How does a small protein hold on to a helix whose nonpolar face is bordered by charges? That was the problem posed by our target, an HTH MarR-type domain-containing protein from Actinomycetes. The site offered leucines, alanines and a proline, with arginines, a glutamate and a glutamine around them.

The target sequence: MAESSELRADQVQAWRAYLEGSVRLETCVDAALRASSGLSLIDYHLLLLLREAPQQRLRMSELADRMVFSRSRITYQVNSMIKRGLLTREPAPGDGRGYRAVLTATGLETFLAAAPGHARTVRELFLDELTEDELACLGKIFTRTRARLERAENAAAAERG

The starting design, a 91-residue minibinder: LQKFIEKLFEKEGKKWAENYMREKEPGGKLSEKDLRILLQVFVKELKKKFPFLYSVSPELMKKVEDKFFEKFVKIIRKLEAEQAAELAAAE

Co-folded model of the target and the binder:
Amino acid sequence: MAESSELRADQVQAWRAYLEGSVRLETCVDAALRASSGLSLIDYHLLLLLREAPQQRLRMSELADRMVFSRSRITYQVNSMIKRGLLTREPAPGDGRGYRAVLTATGLETFLAAAPGHARTVRELFLDELTEDELACLGKIFTRTRARLERAENAAAAERG
Amino acid sequence: LQKFIEKLFEKEGKKWAENYMREKEPGGKLSEKDLRILLQVFVKELKKKFPFLYSVSPELMKKVEDKFFEKFVKIIRKLEAEQAAELAAAE
Repeated sequence: MAESSELRADQVQAWRAYLEGSVRLETCVDAALRASSGLSLIDYHLLLLLREAPQQRLRMSELADRMVFSRSRITYQVNSMIKRGLLTREPAPGDGRGYRAVLTATGLETFLAAAPGHARTVRELFLDELTEDELACLGKIFTRTRARLERAENAAAAERG
Repeated sequence: LQKFIEKLFEKEGKKWAENYMREKEPGGKLSEKDLRILLQVFVKELKKKFPFLYSVSPELMKKVEDKFFEKFVKIIRKLEAEQAAELAAAE
């Protein structure tokens, strides 16, 4: 069977709808979060990861992986958050130059205070209007896509290393 | 006085906790550390709503806060249990 090397019209339409829709949604959610809490969406996501982590700390490399950030980008983000009192940094055990980001009491307070409003914004702008089928489909698509992309990243890293 | 402030905490605190738990993402258990910090979030918001509380001595405020904390935890734990039951029924 010959296979197409081009995107079909319905594939293009779906891709553009996702791209344009997701950018607009993320922008609105970020703006609402900044207005209500002073946190960017990136700030919020990083605080969430640390709050859920054992002892509320993670290695910088693990944060970069979880945030899908470059090493330089995660360093910049963490430094910005340290200046705002949301995080501190400590040497990582058994790593001569490695560090862990540590959630401060102020960071936890800021996250807990922001969580209800953030959840409401996401529900009002996006989730509440989905049918049950749409919600299930959304979860299935991105769960599968994330798993596939993570496997590809790991395979590429193993070949380089 | 102290009893007045205690009644204010009980009334406003229950309403606040119910709203907080209703609006936040369901699931995820709040640790005791989370709950102690969350009480402070409530107190800060309560002071904004009732500015006379800024004039109350820190010692009296702490005494009221400490007395209320056990009730606050009970309210939150009850709501967590209700949310867990709702999530289980929805699967």

None of these binders was made or tested, so every structure and binding effect here is a prediction.

In the starting model, the binder's first helix set Tyr20 against target Leu112 and Pro116, and Glu23 against target Arg120. Its second helix laid Ile37 and Val41 along the target helix, while Asp34 and Lys44 formed salt bridges with target Arg51 and Glu109, respectively. Each trial was compared with the baseline, meaning the best design up to that point.

## Trial 1: Glu23Tyr + Lys29Asp

Glu23Tyr + Lys29Asp brought a large predicted loss. Besides pairing with target Arg120, binder Glu23 had rested on target Pro116 and made a backbone hydrogen bond to target Arg123. Binder Lys29, in the loop between the first two helices, had only grazed target Arg51. The variant could not be placed reliably. Removing a salt bridge was a plausible cause, but the two mutations were not separated.

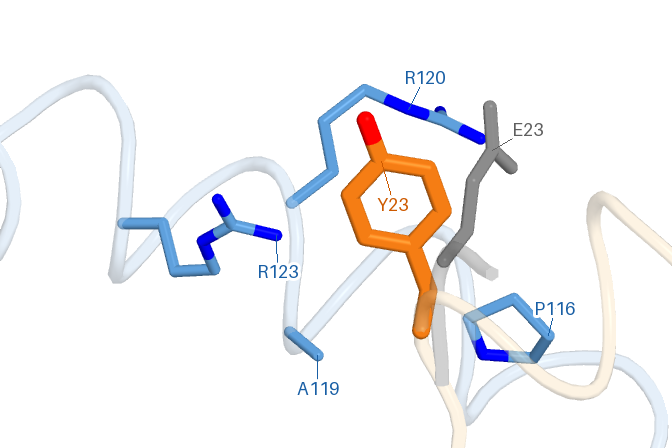
Glu23Tyr is shown with the old side chain in gray, the new one in orange, and target Pro116, Ala119, Arg120 and Arg123 in blue. Only one of the repeated predictions is pictured each time, with dashes for its possible hydrogen bonds; the text goes by what most predictions agree on, which may be fewer bonds.

## Trial 2: Asp34Glu

With Asp34Glu, the modelled interaction got much stronger. Like the aspartate, the glutamate paired with target Arg51 and lay against Leu112, but it also reached target Leu108, which binder Lys33 released. The extra methylene probably let it keep the charge pair while covering more nonpolar surface. This became the baseline.

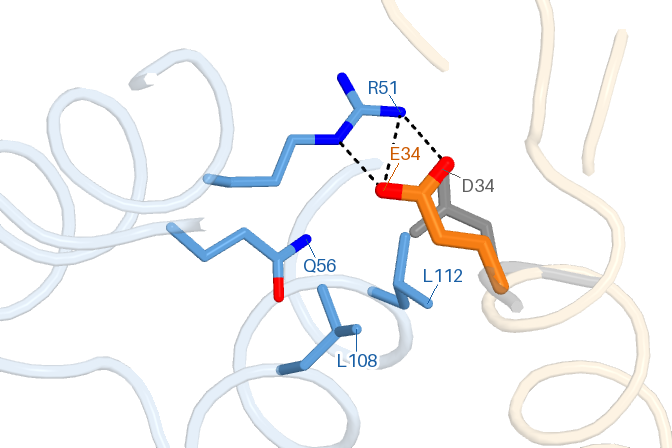
Asp34Glu is shown with target Arg51, Gln56, Leu108 and Leu112.

## Trial 3: Lys24Gly

The Lys24Gly variant was predicted to bind more weakly and was dropped. This loop lysine had leaned on target Pro116, whereas glycine only skimmed Pro116 and Ala119. In this baseline, the lysine's hydrocarbon stem may have supplied useful packing.

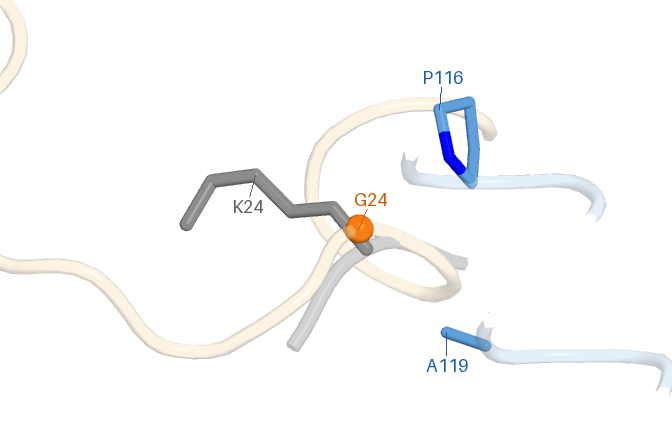
Lys24Gly is shown beside target Pro116 and Ala119.

## Trial 4: Lys24Gly + Lys29Arg

Lys24Gly + Lys29Arg was computed to be unfavorable. Binder position 24 again lost its hold on target Pro116, and the arginine found no lasting partner. A new contact between binder Leu38 and target Leu112 apparently did not compensate.

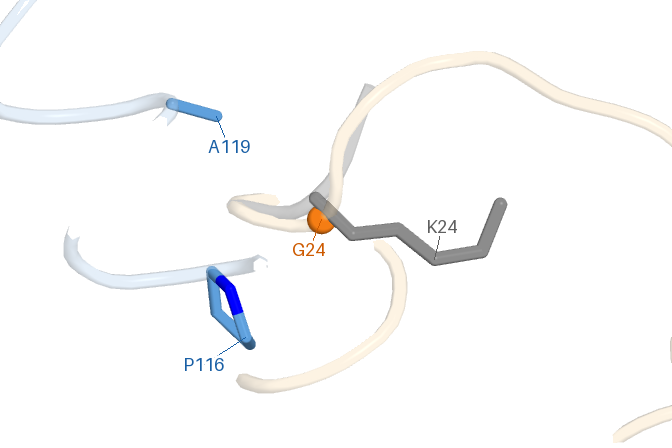
Lys24Gly, one of the pair, appears with target Pro116 and Ala119.

## Trial 5: Leu30Phe

Leu30Phe left predicted binding about the same. Either side chain at this loop position merely brushed target Arg51 and Leu112. Elsewhere, gains and losses seemed to cancel: binder Ile37 reached target Ala105, for example, while binder Val41 left target Glu109. The baseline stayed.

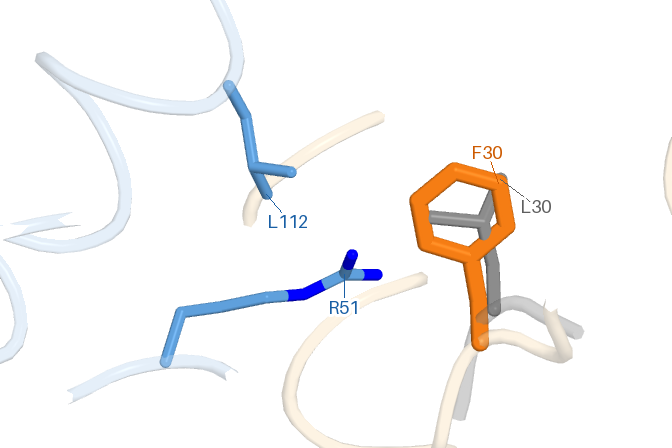
Leu30Phe is shown near target Arg51 and Leu112.

## Trial 6: Lys29Arg

On its own, Lys29Arg made no appreciable difference to the modelled interaction and was not kept. The positive charge remained, and only a marginal contact with target Arg51 disappeared. That pointed to the glycine as the liability in trial 4.

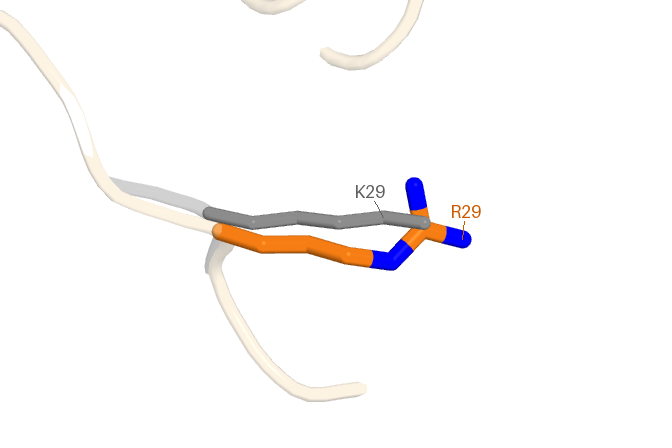
Lys29Arg is shown with no target residue near enough to draw.

## Trial 7: Tyr20Val + Glu23Ile

Under Tyr20Val + Glu23Ile, the modelled interface deteriorated sharply, leaving no trustworthy bound structure. Binder Tyr20 had covered target Leu112 and Pro116 and hydrogen-bonded to the Leu112 backbone. Valine lacks that reach and hydroxyl, and isoleucine cannot form a salt bridge with target Arg120. The first helix probably lost two anchors together.

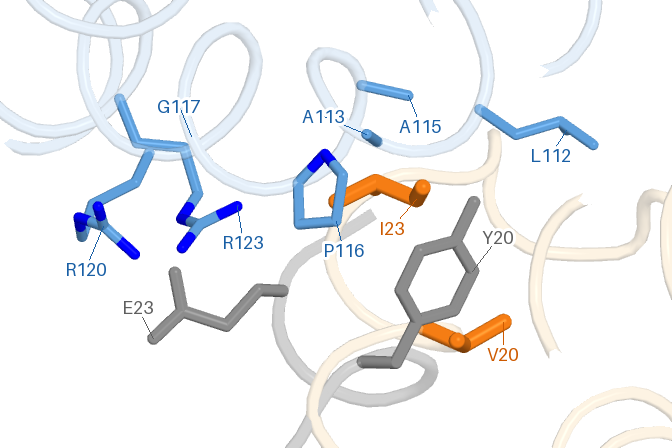
Tyr20Val + Glu23Ile is laid onto the earlier design's pose, with target residues including Leu112, Pro116, Arg120 and Arg123.

## Trial 8: Lys24Gly + Leu30Phe

Lys24Gly + Leu30Phe was predicted to bind about as well as the baseline, which remained in place. Both new residues met the target only lightly, and binder Glu34 came away from target Leu112. The glycine seemed better tolerated alongside phenylalanine, though the contacts did not show why.

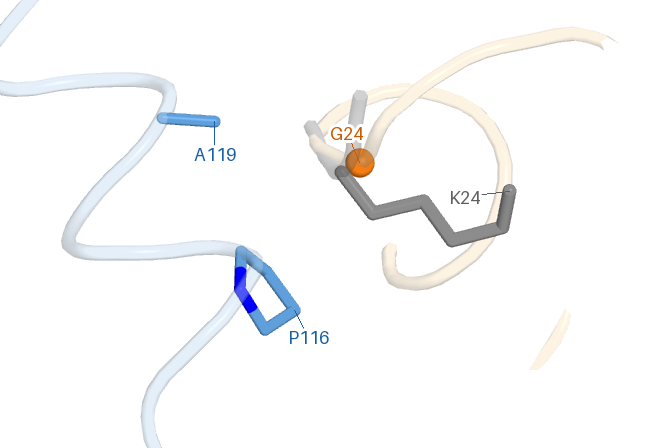
The Lys24Gly part of this variant is drawn with target Pro116 and Ala119.

## Trial 9: Lys29Arg + Glu70Pro

The computed effect of Lys29Arg + Glu70Pro was roughly neutral, and neither was retained. Binder Arg29 just grazed target Arg51, while position 70, in the binder's fourth helix, had no stable contact with the target before or after. Proline tends to disrupt helices, but no binding penalty emerged in this prediction.

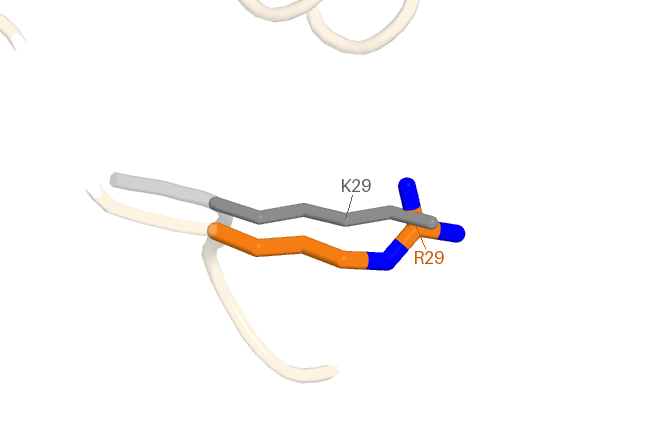
Lys29Arg appears without target residues, none being close enough to draw.

## Trial 10: Leu30Phe + Glu91Gln

Leu30Phe + Glu91Gln produced a predicted gain. The contacts shifted much as with Leu30Phe alone: binder Ile37 gained target Ala105, while binder Lys24, Glu34 and Val41 each shed some packing. Residue 91, at the binder's C-terminus, engaged the target in neither form. Since Leu30Phe alone had been neutral, removing that side-chain charge may have mattered, but the contacts offered no explanation. Both mutations entered the baseline.

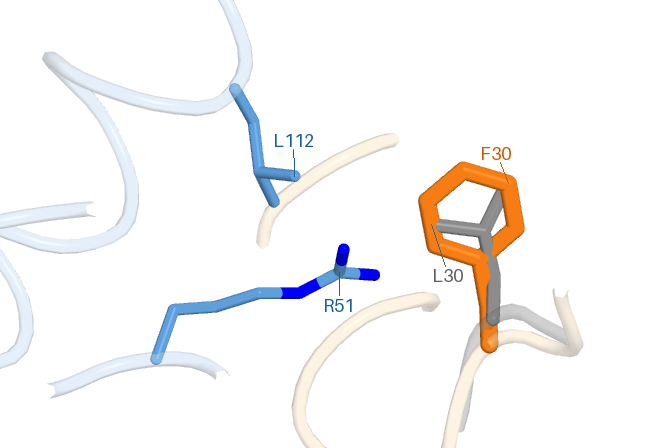
Leu30Phe, one of the pair, appears with target Arg51 and Leu112.

## Trial 11: Lys24Gly + Gly28Val

With Lys24Gly + Gly28Val, the modelled interface improved. By now binder Lys24 had already slipped from target Pro116, so removing its side chain probably cost little. Binder Val28 lightly met target Arg51, and neighboring Lys29 gained a backbone hydrogen bond to that arginine, although binder Ile37 lost target Leu112. The loop may have settled into a more suitable shape, but neither mutation was tried alone on this baseline. Both were carried forward.

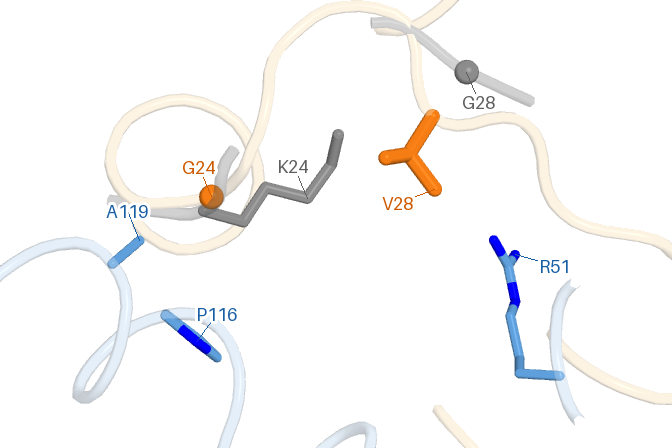
Lys24Gly + Gly28Val is shown with target Arg51, Pro116 and Ala119.

## Trial 12: Glu23Phe + Ile37Tyr

Glu23Phe + Ile37Tyr was computed to be highly unfavorable. In the baseline, binder Glu23 paired with both Arg120 and Arg123 of the target, and binder Ile37 fitted against target Ala105, Leu108 and Glu109. Lost charge pairing and crowding by the rings were both possible causes, but the variant gave no dependable pose to inspect.

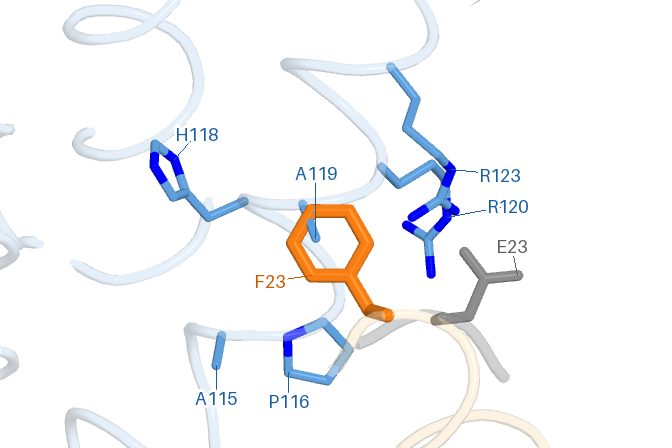
Glu23Phe is laid onto the earlier design's pose, near target Pro116, Ala119, Arg120 and Arg123.

## Trial 13: Glu34Asn + Leu38Val

The Glu34Asn + Leu38Val variant was predicted to bind far more weakly, and its placement was uncertain. Binder Glu34 had made a salt bridge to target Arg51, a hydrogen bond to Gln56 and a nonpolar contact with Leu108. Binder Leu38 had covered target Leu112. Both replacements were shorter, and asparagine was uncharged, so either could have loosened the second helix's grip.

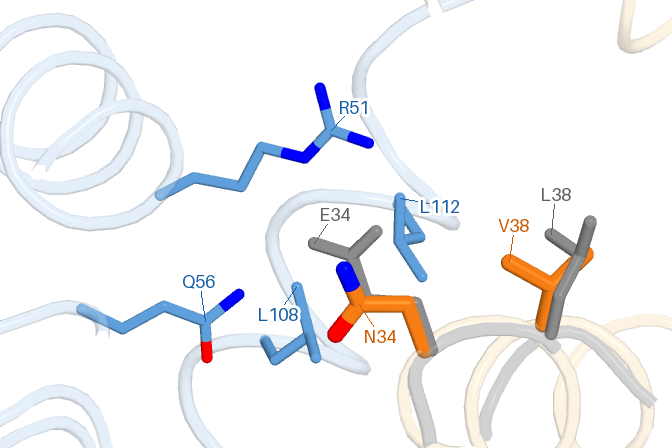
Glu34Asn + Leu38Val is laid onto the earlier design's pose, with target Arg51, Gln56, Leu108 and Leu112.

## Trial 14: Glu23Ile

With Glu23Ile alone, the modelled interaction got weaker. Isoleucine lay against target Pro116 and Arg120 and kept the backbone hydrogen bond to Arg123, but both salt bridges vanished. This was our clearest evidence that charge mattered at binder position 23, and the glutamate stayed.

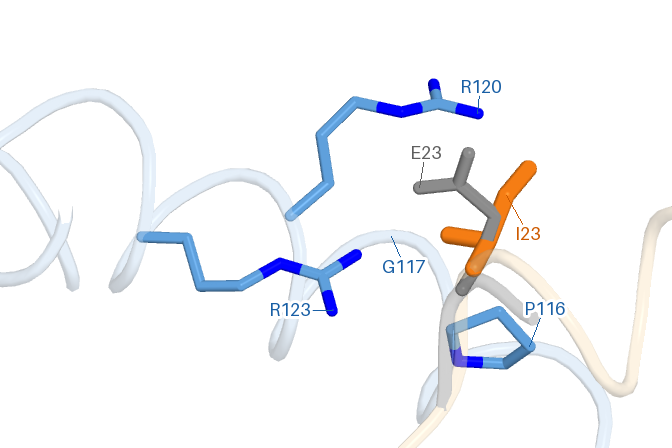
Glu23Ile is shown with target Pro116, Gly117, Arg120 and Arg123.

## Trial 15: Ile37Ala

Ile37Ala resulted in a predicted loss and was set aside. Alanine still touched target Leu108 but no longer reached Ala105 or Glu109. A hydrogen bond gained between binder Lys33 and target Gln56 apparently could not replace that packing.

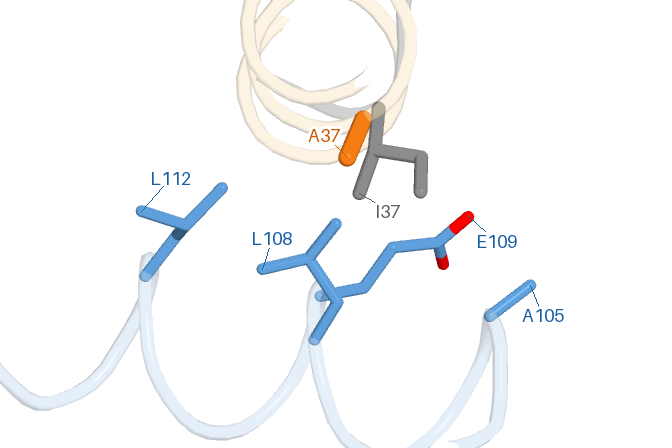
Ile37Ala is shown with target Ala105, Leu108, Glu109 and Leu112.

## What the predictions favored

The best design came from trial 11 and carried Lys24Gly + Gly28Val + Leu30Phe + Asp34Glu + Glu91Gln. It was predicted to bind much more tightly than the start, through a confidently modelled interface.

Its sequence: LQKFIEKLFEKEGKKWAENYMREGEPGVKFSEKELRILLQVFVKELKKKFPFLYSVSPELMKKVEDKFFEKFVKIIRKLEAEQAAELAAAQ

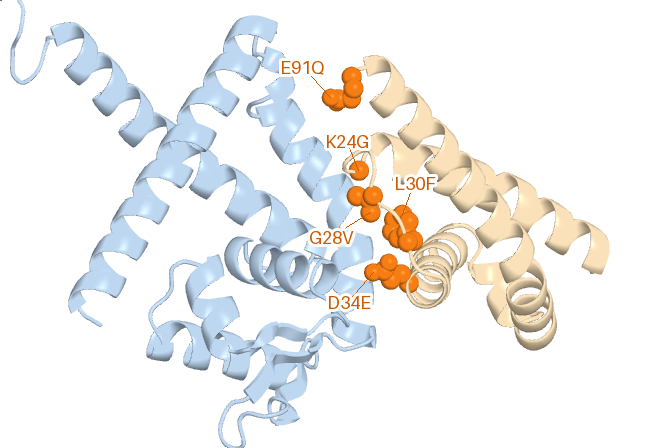
The whole final complex is shown with the target in pale blue, the binder in pale orange, and side chains that differ from the start as orange spheres.

So what did this target want? The predictions favored a nonpolar center flanked by two binder glutamates: Glu23 facing target Arg120 and Arg123, and Glu34, much preferred to aspartate, facing target Arg51 and Gln56. Binder Tyr20, Ile37, Leu38 and Val41 covered the target helix, with the tyrosine also hydrogen-bonding to its backbone, and binder Lys44 paired with target Glu109. Of these five, only Ile37 was probed alone. In the binder's loop, Lys29 made a backbone hydrogen bond to target Arg51, and the effect of a mutation depended on what accompanied it.

The predictions argued against replacing the charge at binder position 23 with a nonpolar side chain, or trimming position 37 to alanine. Less directly, since the evidence came from paired mutations, they also argued against shrinking Tyr20 or Leu38, neutralizing Glu34, or placing an aromatic ring at position 23 or 37.